The target is a DUF1492 domain-containing protein from Megasphaera, possibly a single domain of it, with the sequence: MTATEYLESIRRLDVRLRMKEKERACVEQDICSIQAIDYSKDHVSGTHTADIADKITRLDDIIAEIEREWDELINRRAAARRLIRTMPDGIGQELLIAVYVRARDIHEVADDMHVSRSQFYRMRMAAIQEFAPYYHKLGQIGTP

The starting binder is a 112-residue nanobody, numbered sequentially along its chain: EVQLVESGGGLVQAGGSLRLSCVASGILISRYVMAWYRQPPGNERDWVATIAIRKTYYADSVKGRFTVSRDNAKNTLYLQMNSLEPEDTATYYCWDRVNDIWGQGTLVTVSS

Backbone model:
């Protein structure tokens, strides 16, 4: 696994986890809406109870997935922080912590550094290249 | 409309305790992944603690000293902070991760 793949996998996990959290909120909202319809007596009789039971089961599954992925995300961010901290202090280390450990919005980080988006992307590339030897020395998992 | 309002901050001596509150409106706090962040003077916001549906998670710097919890009847998120250190001085924010809503923050100052 390259240093780039290692760091980006943490961001992808956070993105997927946030999407699951949004999905869970939507499923719960659907359950509430179905329950409200029961008061109206306007809906067609049928399988509404089975539909609610299916949605509750899905809600429980999503919750379990979210909590498992939170465990993984916390552990991966902690490990990444330790590896990045083995780099010399400097702007590259600070950039990688902000983006990959603290998961800050890239535009906010660029603004705080007073650089353009294109300059920021070049700095990130340089920071990852700076990180790569320390990742390979201390954190490398043998072959992919 | 979702709103989050923090309170409970103040000045405390090192070794002391505070409990922060975050009162929510427009959502049921029990249904969302909620978090506490803090922003030390002159620094960026940093993660403190998260309460998922059933589990809690803490930054290494606060483990064993801070406890996140909620009271669903009051729709309120809490952060119990014990054994406070000067490094804990910051403005503390609660955050609704799904809706990306922040409170206005409450200042905690820990004197040595």
């Amino acid at each position: 696994m390259t240093a780039t793949e290692y760091l980006e996998s943490i961001r992808r996990l956070d993105v997927r986890l946030r999407m699951k959290e949004k999905e869970r909120a939507c499923v719960e909202q659907d359950i509430c809406s179905i329950q409200a319809i029961d008061y109206s007596k306007d809906h067609v009789s049928g399988t509404h109870t089975a539909d609610i039971a299916d949605k509750i089961t899905r809600l429980d599954d999503i919750i379990a997935e979210i909590e498992r992925e939170w465990d993984e995300l916390i552990n991966r961010r902690a490990a990444a922080r330790r590896l990045i901290r083995t780099m010399p202090d400097g702007i590259g280390q600070e950039l990688l912590i902000a983006v990959y450990v603290r998961a800050r919005d890239i535009h906010e980080v660029a603004d705080d550094m007073h650089v353009s988006r294109s300059q920021f992307y070049r700095m990130r590339m340089a920071a990852i290249q700076e990180f790569a030897p320390y990742y390979h020395k201390l954190g490398q998992i043998g072959t992919p | 409309e979702v709103q989050l309002v923090e309170s409970g901050g103040g000045l405390v001596q090192a070794g002391g305790s505070l409990r922060l509150s975050c009162v929510a409106s427009g959502i049921l706090i029990s249904r969302y992944v909620m978090a506490w962040y803090r922003q030390p003077p002159g620094n960026e916001r940093d993660w403190v603690a998260t309460i998922a549906i059933r589990k809690t998670y803490y930054a290494d710097s606060v483990k064993g000293r801070f406890t996140v919890s909620r009271d669903n009847a009051k729709n309120t998120l809490y952060l119990q902070m014990n054994s406070l250190e000067p490094e804990d001085t910051a403005t503390y924010y609660c955050w609704d991760r799904v809706n990306d809503i922040w409170g206005q923050g409450t200042l905690v100052t820990v004197s040595s």

The site is mostly helical. Target Trp70 and Ile74, with Ile63 and Ile66, offer a hydrophobic surface among acidic residues (Asp14, Glu21, Glu28, Glu67, Asp71) and basic ones (Arg18, Lys22, Arg24). The binder's CDR1 lies near Arg24 and Glu28, CDR2 runs along Ile63 to Ile74, and CDR3 covers Asp14 to Lys22, while its framework reaches Arg102 and Arg104. All structures are computed, and each statement about binding is a prediction from a modeled interface, not a measurement. Each design is built on the reference, the best design up to that point, and compared with it.

The first design, R31N+V33I, alters CDR1. Binder Arg31 forms a salt bridge with target Glu28 and a backbone hydrogen bond with Arg24, and binder Val33 packs against Glu21 and Trp70. In the model, the pair seems to diminish affinity greatly and is dropped. Asn31 keeps the backbone bond but loses Glu28, while Ile33 touches the same residues as valine. The larger side chain may fit poorly there, but the two mutations are not separated.

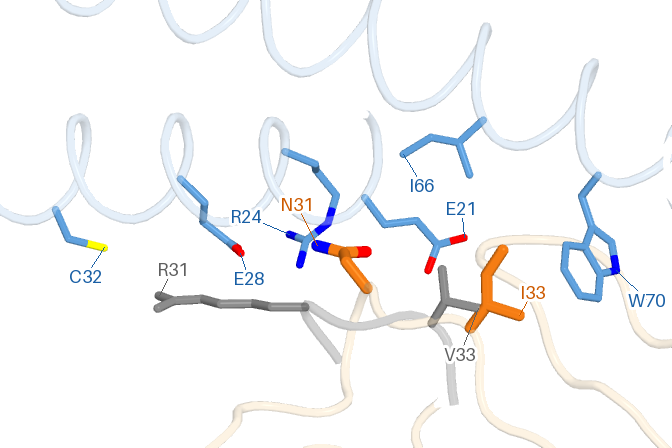
R31N+V33I near target Glu21, Arg24, Glu28 and Trp70, with old side chains in gray, new ones in orange and target residues in blue. Only one of the repeated predictions is pictured each time, with dashes for its possible hydrogen bonds; some don't hold up in repeat predictions, and the text doesn't count them.

Y57M+W95R replaces two aromatic residues. Tyr57 in CDR2 packs against target Trp70 and Ile74 and hydrogen-bonds to Asp71 and the Glu67 backbone, while Trp95 in CDR3 rests on target Arg18. Per the model, binding moves sharply downward, and the starting design remains the reference. No reliable complex is predicted. Methionine cannot donate the tyrosine's hydrogen bonds, and Arg95 would bring a positive charge toward Arg18, so either could be responsible.

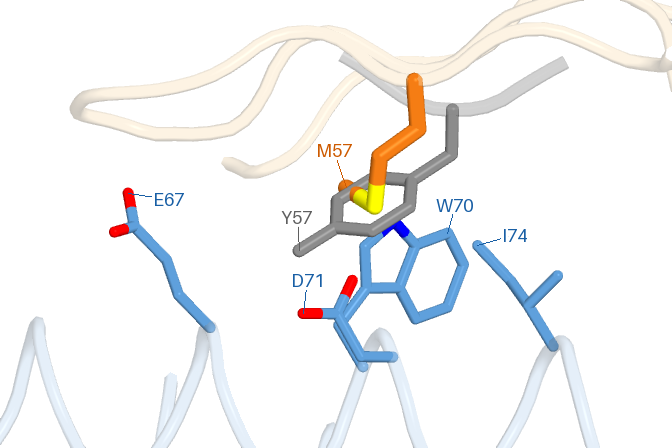
Y57M with target Glu67, Trp70, Asp71 and Ile74.

T50L changes a CDR2 threonine that lies against target Trp70. Its predicted effect on binding is favorable, and this design becomes the reference. Leu50 packs on the same tryptophan, and a larger, wholly nonpolar side chain probably covers the indole ring better. The gain comes even though binder Tyr32 and Trp95 loosen their contacts with target Ala25 and Arg18, respectively.

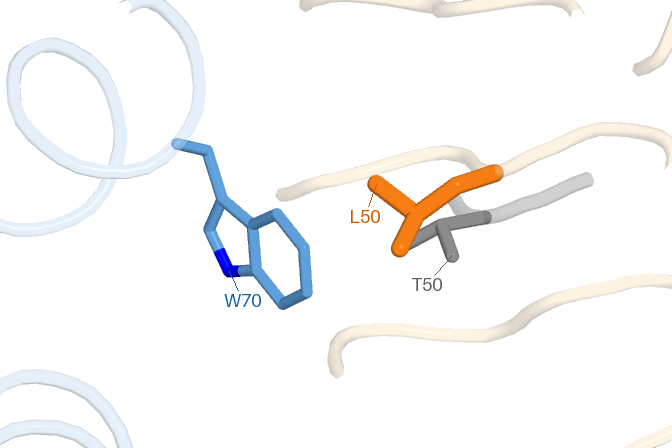
T50L beside target Trp70.

L50K puts a charged residue in place of that leucine on target Trp70. It appears to diminish predicted affinity severely, so leucine stays. The model finds no dependable binding pose. A likely reason is the cost of burying a charged amine, stripped of its water, on this hydrophobic surface.

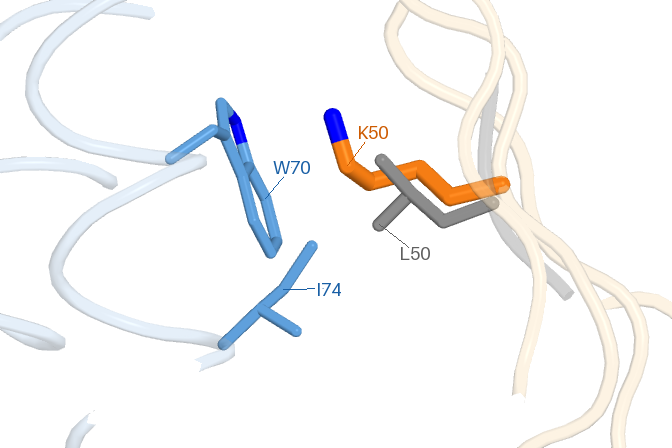
L50K with target Trp70 and Ile74.

R31S removes the CDR1 side chain that pairs with target Glu28. Per the model, binding moves neither up nor down, and the reference keeps Arg31. Ser31 retains the backbone hydrogen bond with target Arg24 but no longer reaches Glu28. That salt bridge therefore seems dispensable, which casts suspicion on V33I in the first design, although it is never tested alone.

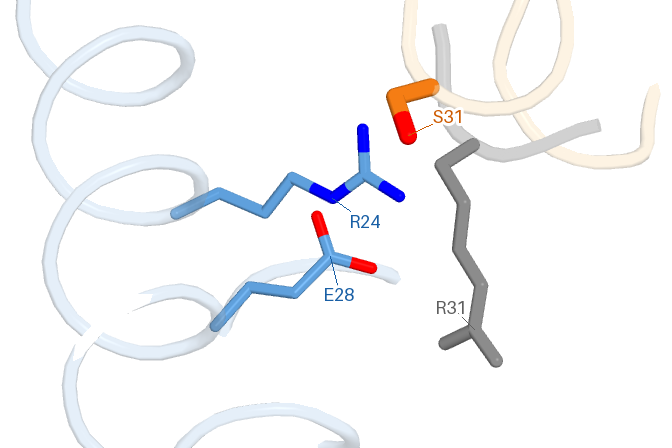
R31S with target Arg24 and Glu28.

Y32E+R97I changes CDR1 and CDR3 together. Binder Tyr32 only grazes target Arg24 and Ala25. Binder Arg97 forms salt bridges with Asp14 and Glu21 and packs against Arg18 and Trp70, despite the nearby positive charges of target Arg18 and Arg77. The modeled effect is strongly detrimental, and neither mutation is kept. The nanobody adopts a different pose, with Ile97 against target Thr49 and Ala53 and Glu32 making no stable contact. Loss of the arginine's salt bridges plausibly releases the original pose, though Glu32 may contribute.

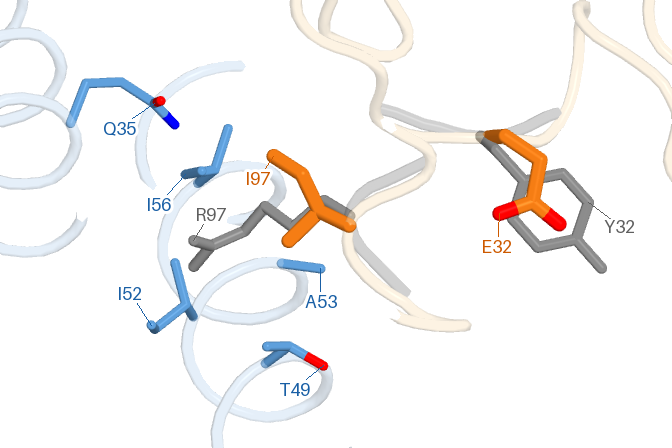
R97I and Y32E near target Gln35, Thr49, Ile52, Ala53 and Ile56, with the old binder laid onto the new pose.

L50I+Y57S alters two CDR2 residues that lie on target Trp70, of which Tyr57 also bonds to Asp71 and the Glu67 backbone. The pair seems to diminish affinity markedly in the model and is rejected. Ile50 still packs on Trp70, but Ser57 loses the hydrogen bonds and merely brushes Ile74. Serine is probably too short to span the gap, although a cost from the branching of isoleucine cannot be excluded.

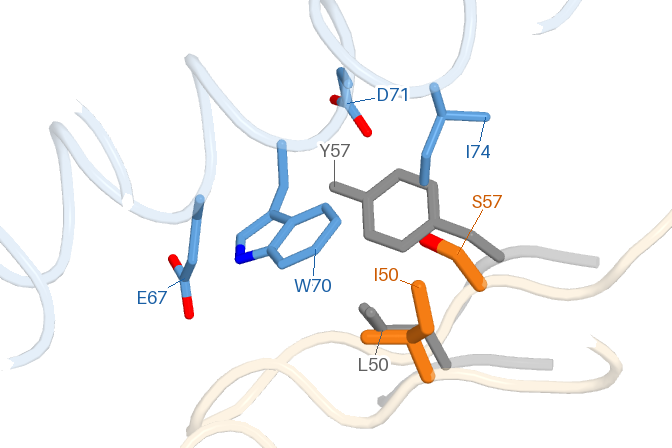
Y57S and L50I with target Glu67, Trp70, Asp71 and Ile74.

Y32R+L50Y replaces binder Tyr32, at the edge of the interface near target Arg24, and Leu50, on Trp70. Predicted binding stays about level, and the reference is unchanged. Tyr50 packs against both Trp70 and Ile74, while Arg32 sits close to the like charge of Arg24. Position 50 evidently has room for a ring. Added packing and charge repulsion may offset each other, or both may be minor.

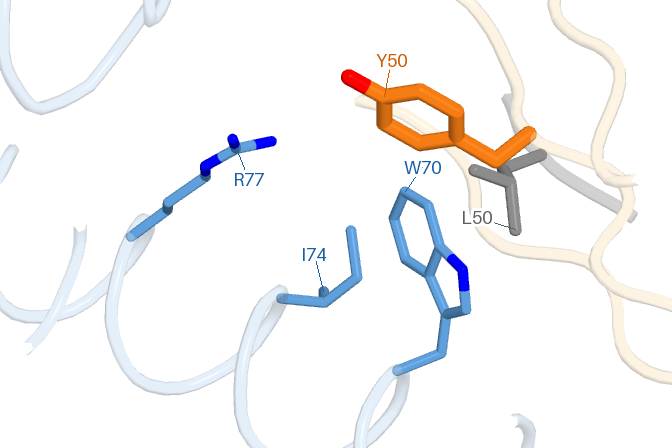
L50Y with target Trp70, Ile74 and Arg77.

R31T+R97D replaces the binder arginines that pair with target Glu28 and with Asp14 and Glu21, respectively. The computed effect on binding is highly detrimental, and both arginines stay. No credible pose emerges. Since position 31 tolerates serine, the likelier cause is Asp97, which would face acidic residues with a negative charge of its own.

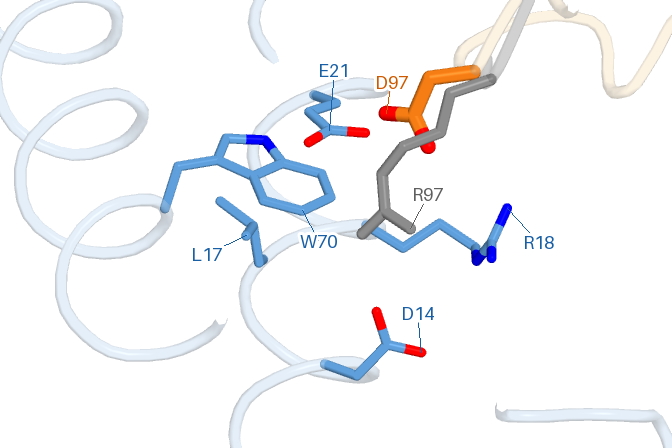
R97D near target Asp14, Arg18, Glu21 and Trp70, with the variant laid onto the earlier design's pose.

R31A+R97T exchanges the same arginines, with their salt bridges to the target's acids, for small neutral residues. This also seems to diminish predicted affinity greatly and is discarded. Again the model cannot place the binder with confidence. Threonine adds no negative charge, so simply losing the reach and positive charge of Arg97 may be enough, though Ala31 is not tested separately.

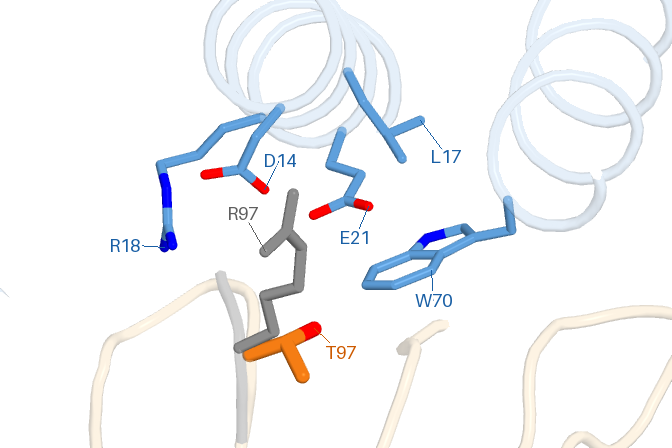
R97T near target Asp14, Arg18, Glu21 and Trp70, with the variant laid onto the earlier design's pose.

R54N+V98L spans CDR2 and CDR3. In the current reference, binder Arg54 holds target Glu67 only through a backbone hydrogen bond, and binder Val98 packs against Glu21. Per the model, binding moves upward, and both mutations are carried forward. Asn54 keeps the backbone bond and packs on Glu67, and its neighbor Lys55 gains a backbone bond to the same residue. Leu98 extends to target Lys22 as well as Glu21. Closer fit in either loop could account for the gain.

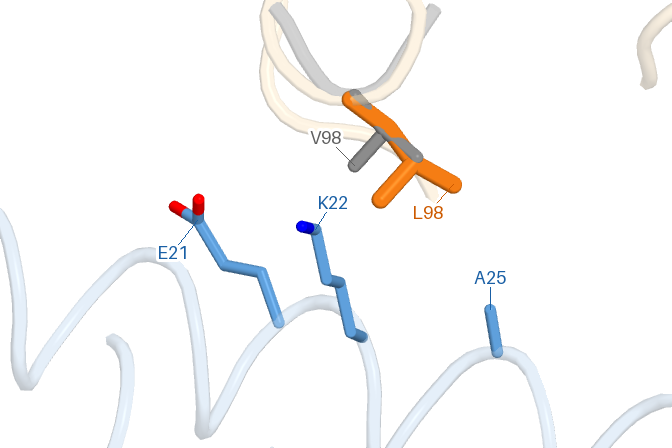
V98L with target Glu21, Lys22 and Ala25.

I53E introduces an acid in CDR2, where isoleucine packs against target Ile63 and makes a backbone hydrogen bond with Glu67. The predicted effect is neutral, and Ile53 is retained. Glu53 forms a salt bridge with target Arg24 and packs along Ile63 and Glu67, but binder Lys55 loses its backbone bond. The new charge pair may only repay the cost of placing a carboxylate near hydrophobic and acidic residues.

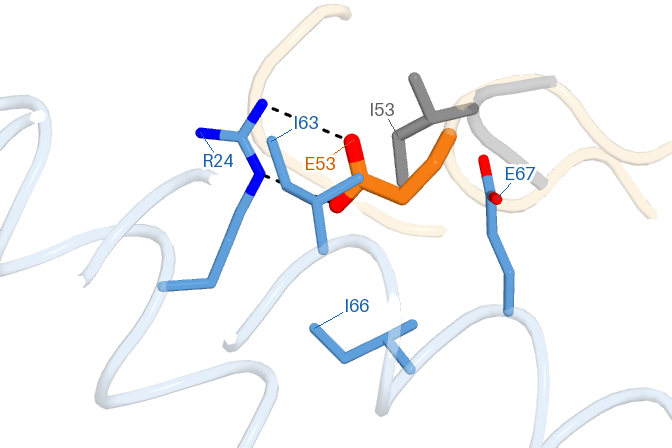
I53E with target Arg24, Ile63, Ile66 and Glu67.

N54S shortens the CDR2 residue that packs on target Glu67 and bonds to it through the backbone. It seems to leave modeled affinity intact, and the reference keeps Asn54. Ser54 trades the packing for a side-chain hydrogen bond to Glu67. The backbone bond persists with arginine, asparagine and serine, which suggests that side-chain identity is secondary here.

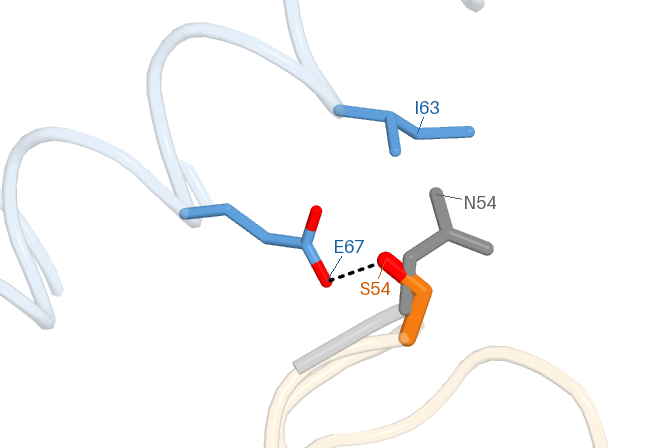
N54S with target Ile63 and Glu67.

Y32N+Y57R replaces two binder tyrosines. Tyr32 hardly contacts target Arg24, whereas Tyr57 packs on Trp70 and Ile74 and bonds to Asp71 and the Glu67 backbone. Per the model, binding moves upward, making this the new reference. Asn32 hydrogen-bonds to Arg24. Arg57 gives up Trp70 but keeps Ile74 and the bond to the Glu67 backbone, and it adds salt bridges with Glu67 and Asp71. Unlike methionine or serine, arginine combines length with hydrogen-bond donors, and its charge suits these acids. Either mutation, or both, may supply the improvement.

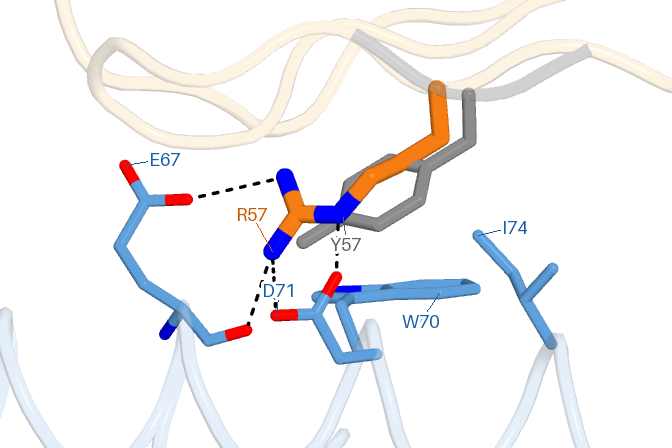
Y57R with target Glu67, Trp70, Asp71 and Ile74.

R97G removes the CDR3 side chain that bridges target Asp14 and Glu21 and packs against Arg18 and Trp70. Its predicted effect is severely detrimental, and Arg97 stays. The model yields no trustworthy complex. This single mutation shows that the position matters in its own right, and it supports lost salt bridges and packing as the explanation for the earlier Arg97 variants. Glycine may also loosen the loop.

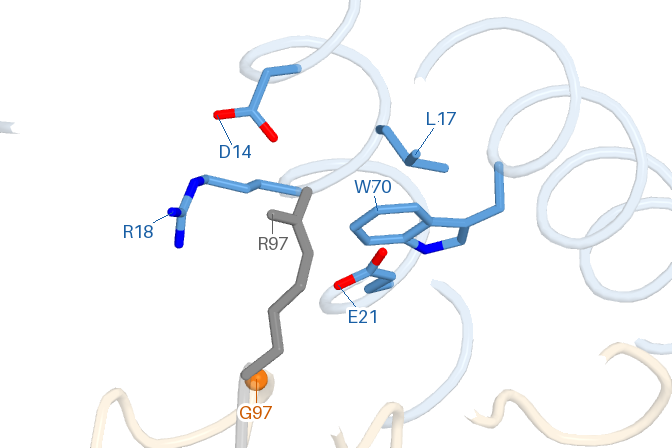
R97G near target Asp14, Arg18, Glu21 and Trp70, with the variant laid onto the earlier design's pose.

I53F+L98F enlarges binder Ile53, which lies on target Ile63 and Ile66, and Leu98, which lies on Lys22. The pair appears to leave predicted affinity intact and is not adopted. Phe53 adds packing on target Arg24 and Glu67, and Phe98 reaches Ala25. However, binder Asn32 and Lys55 lose their hydrogen bonds to Arg24 and Glu67, respectively, and Val33 leaves Glu21. The rings seem to gain contact at their neighbors' expense.

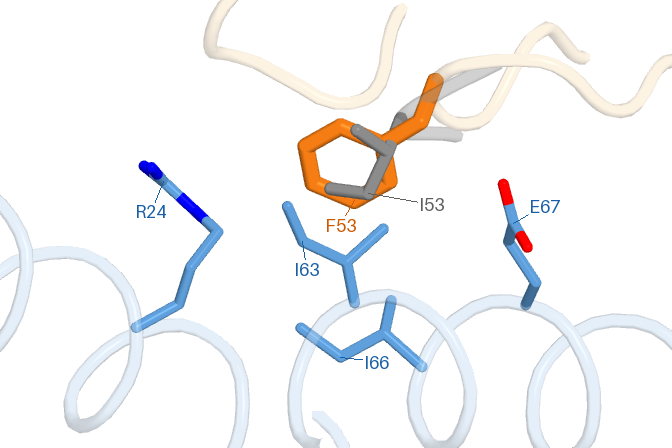
I53F with target Arg24, Ile63, Ile66 and Glu67.

R31Y+R97D places a ring at the binder position that pairs with target Glu28 and an acid at the one that pairs with Asp14 and Glu21. Per the model, binding falls steeply, and the reference stands. No convincing pose is found. The role of Tyr31 is unresolved, but charge reversal at position 97 is a likely cause, and the gains elsewhere do not rescue this pair.

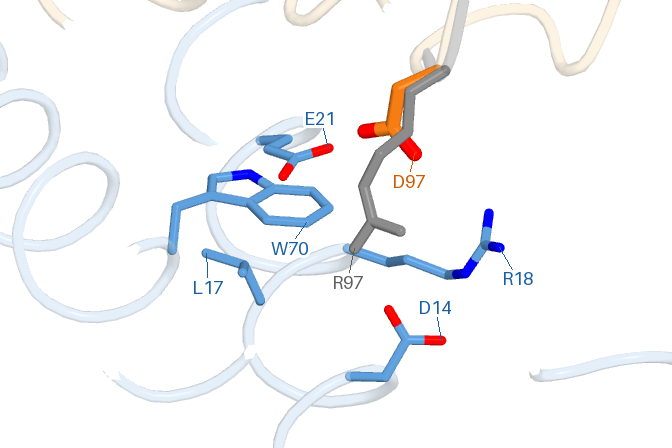
R97D near target Asp14, Arg18, Glu21 and Trp70, with the variant laid onto the earlier design's pose.

The best design overall carries Y32N+T50L+R54N+Y57R+V98L. It has a confidently modeled interface and is predicted to bind far better than the starting nanobody. Its sequence is: EVQLVESGGGLVQAGGSLRLSCVASGILISRNVMAWYRQPPGNERDWVALIAINKTRYADSVKGRFTVSRDNAKNTLYLQMNSLEPEDTATYYCWDRLNDIWGQGTLVTVSS

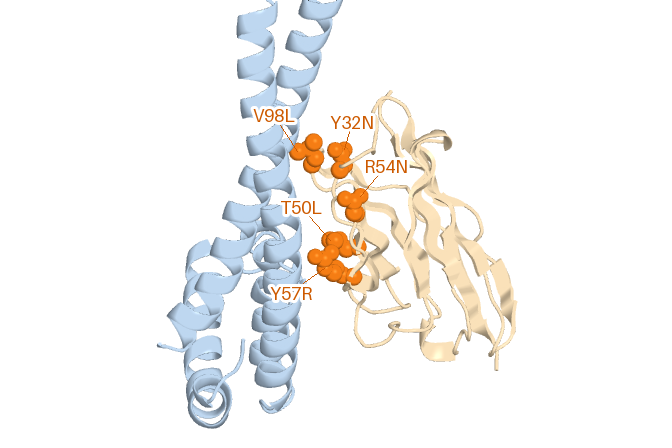
The final complex, with the target in pale blue, the binder in pale orange and the side chains that differ from the start as orange spheres.

The predictions favor a binder that covers target Trp70 with hydrophobic side chains and meets the flanking acids with long, positively charged ones. Binder position 97 calls for arginine against Asp14 and Glu21. Position 57 suits a long hydrogen-bond donor toward Glu67 and Asp71, with arginine in the best design and tyrosine also serving. Position 50 favors leucine on Trp70 and can accommodate tyrosine. Asn32 on target Arg24 and Leu98 on Lys22 belong to improved designs, though neither is isolated, while positions 31, 53 and 54 accept some variation. In the final model, binder Trp47 also packs on Ile74, Lys55 pairs with Asp71, and framework Glu44 and Asp46 pair with the target's Arg81, Arg102 and Arg104 group, but none of these is varied.

The predictions argue against replacing Arg97 or placing lysine at position 50. Less certainly, because they occur only in pairs, they disfavor serine or methionine at 57, isoleucine at 33 and arginine at 95. Extra bulk or a new salt bridge offers no predicted benefit where existing contacts are lost in exchange.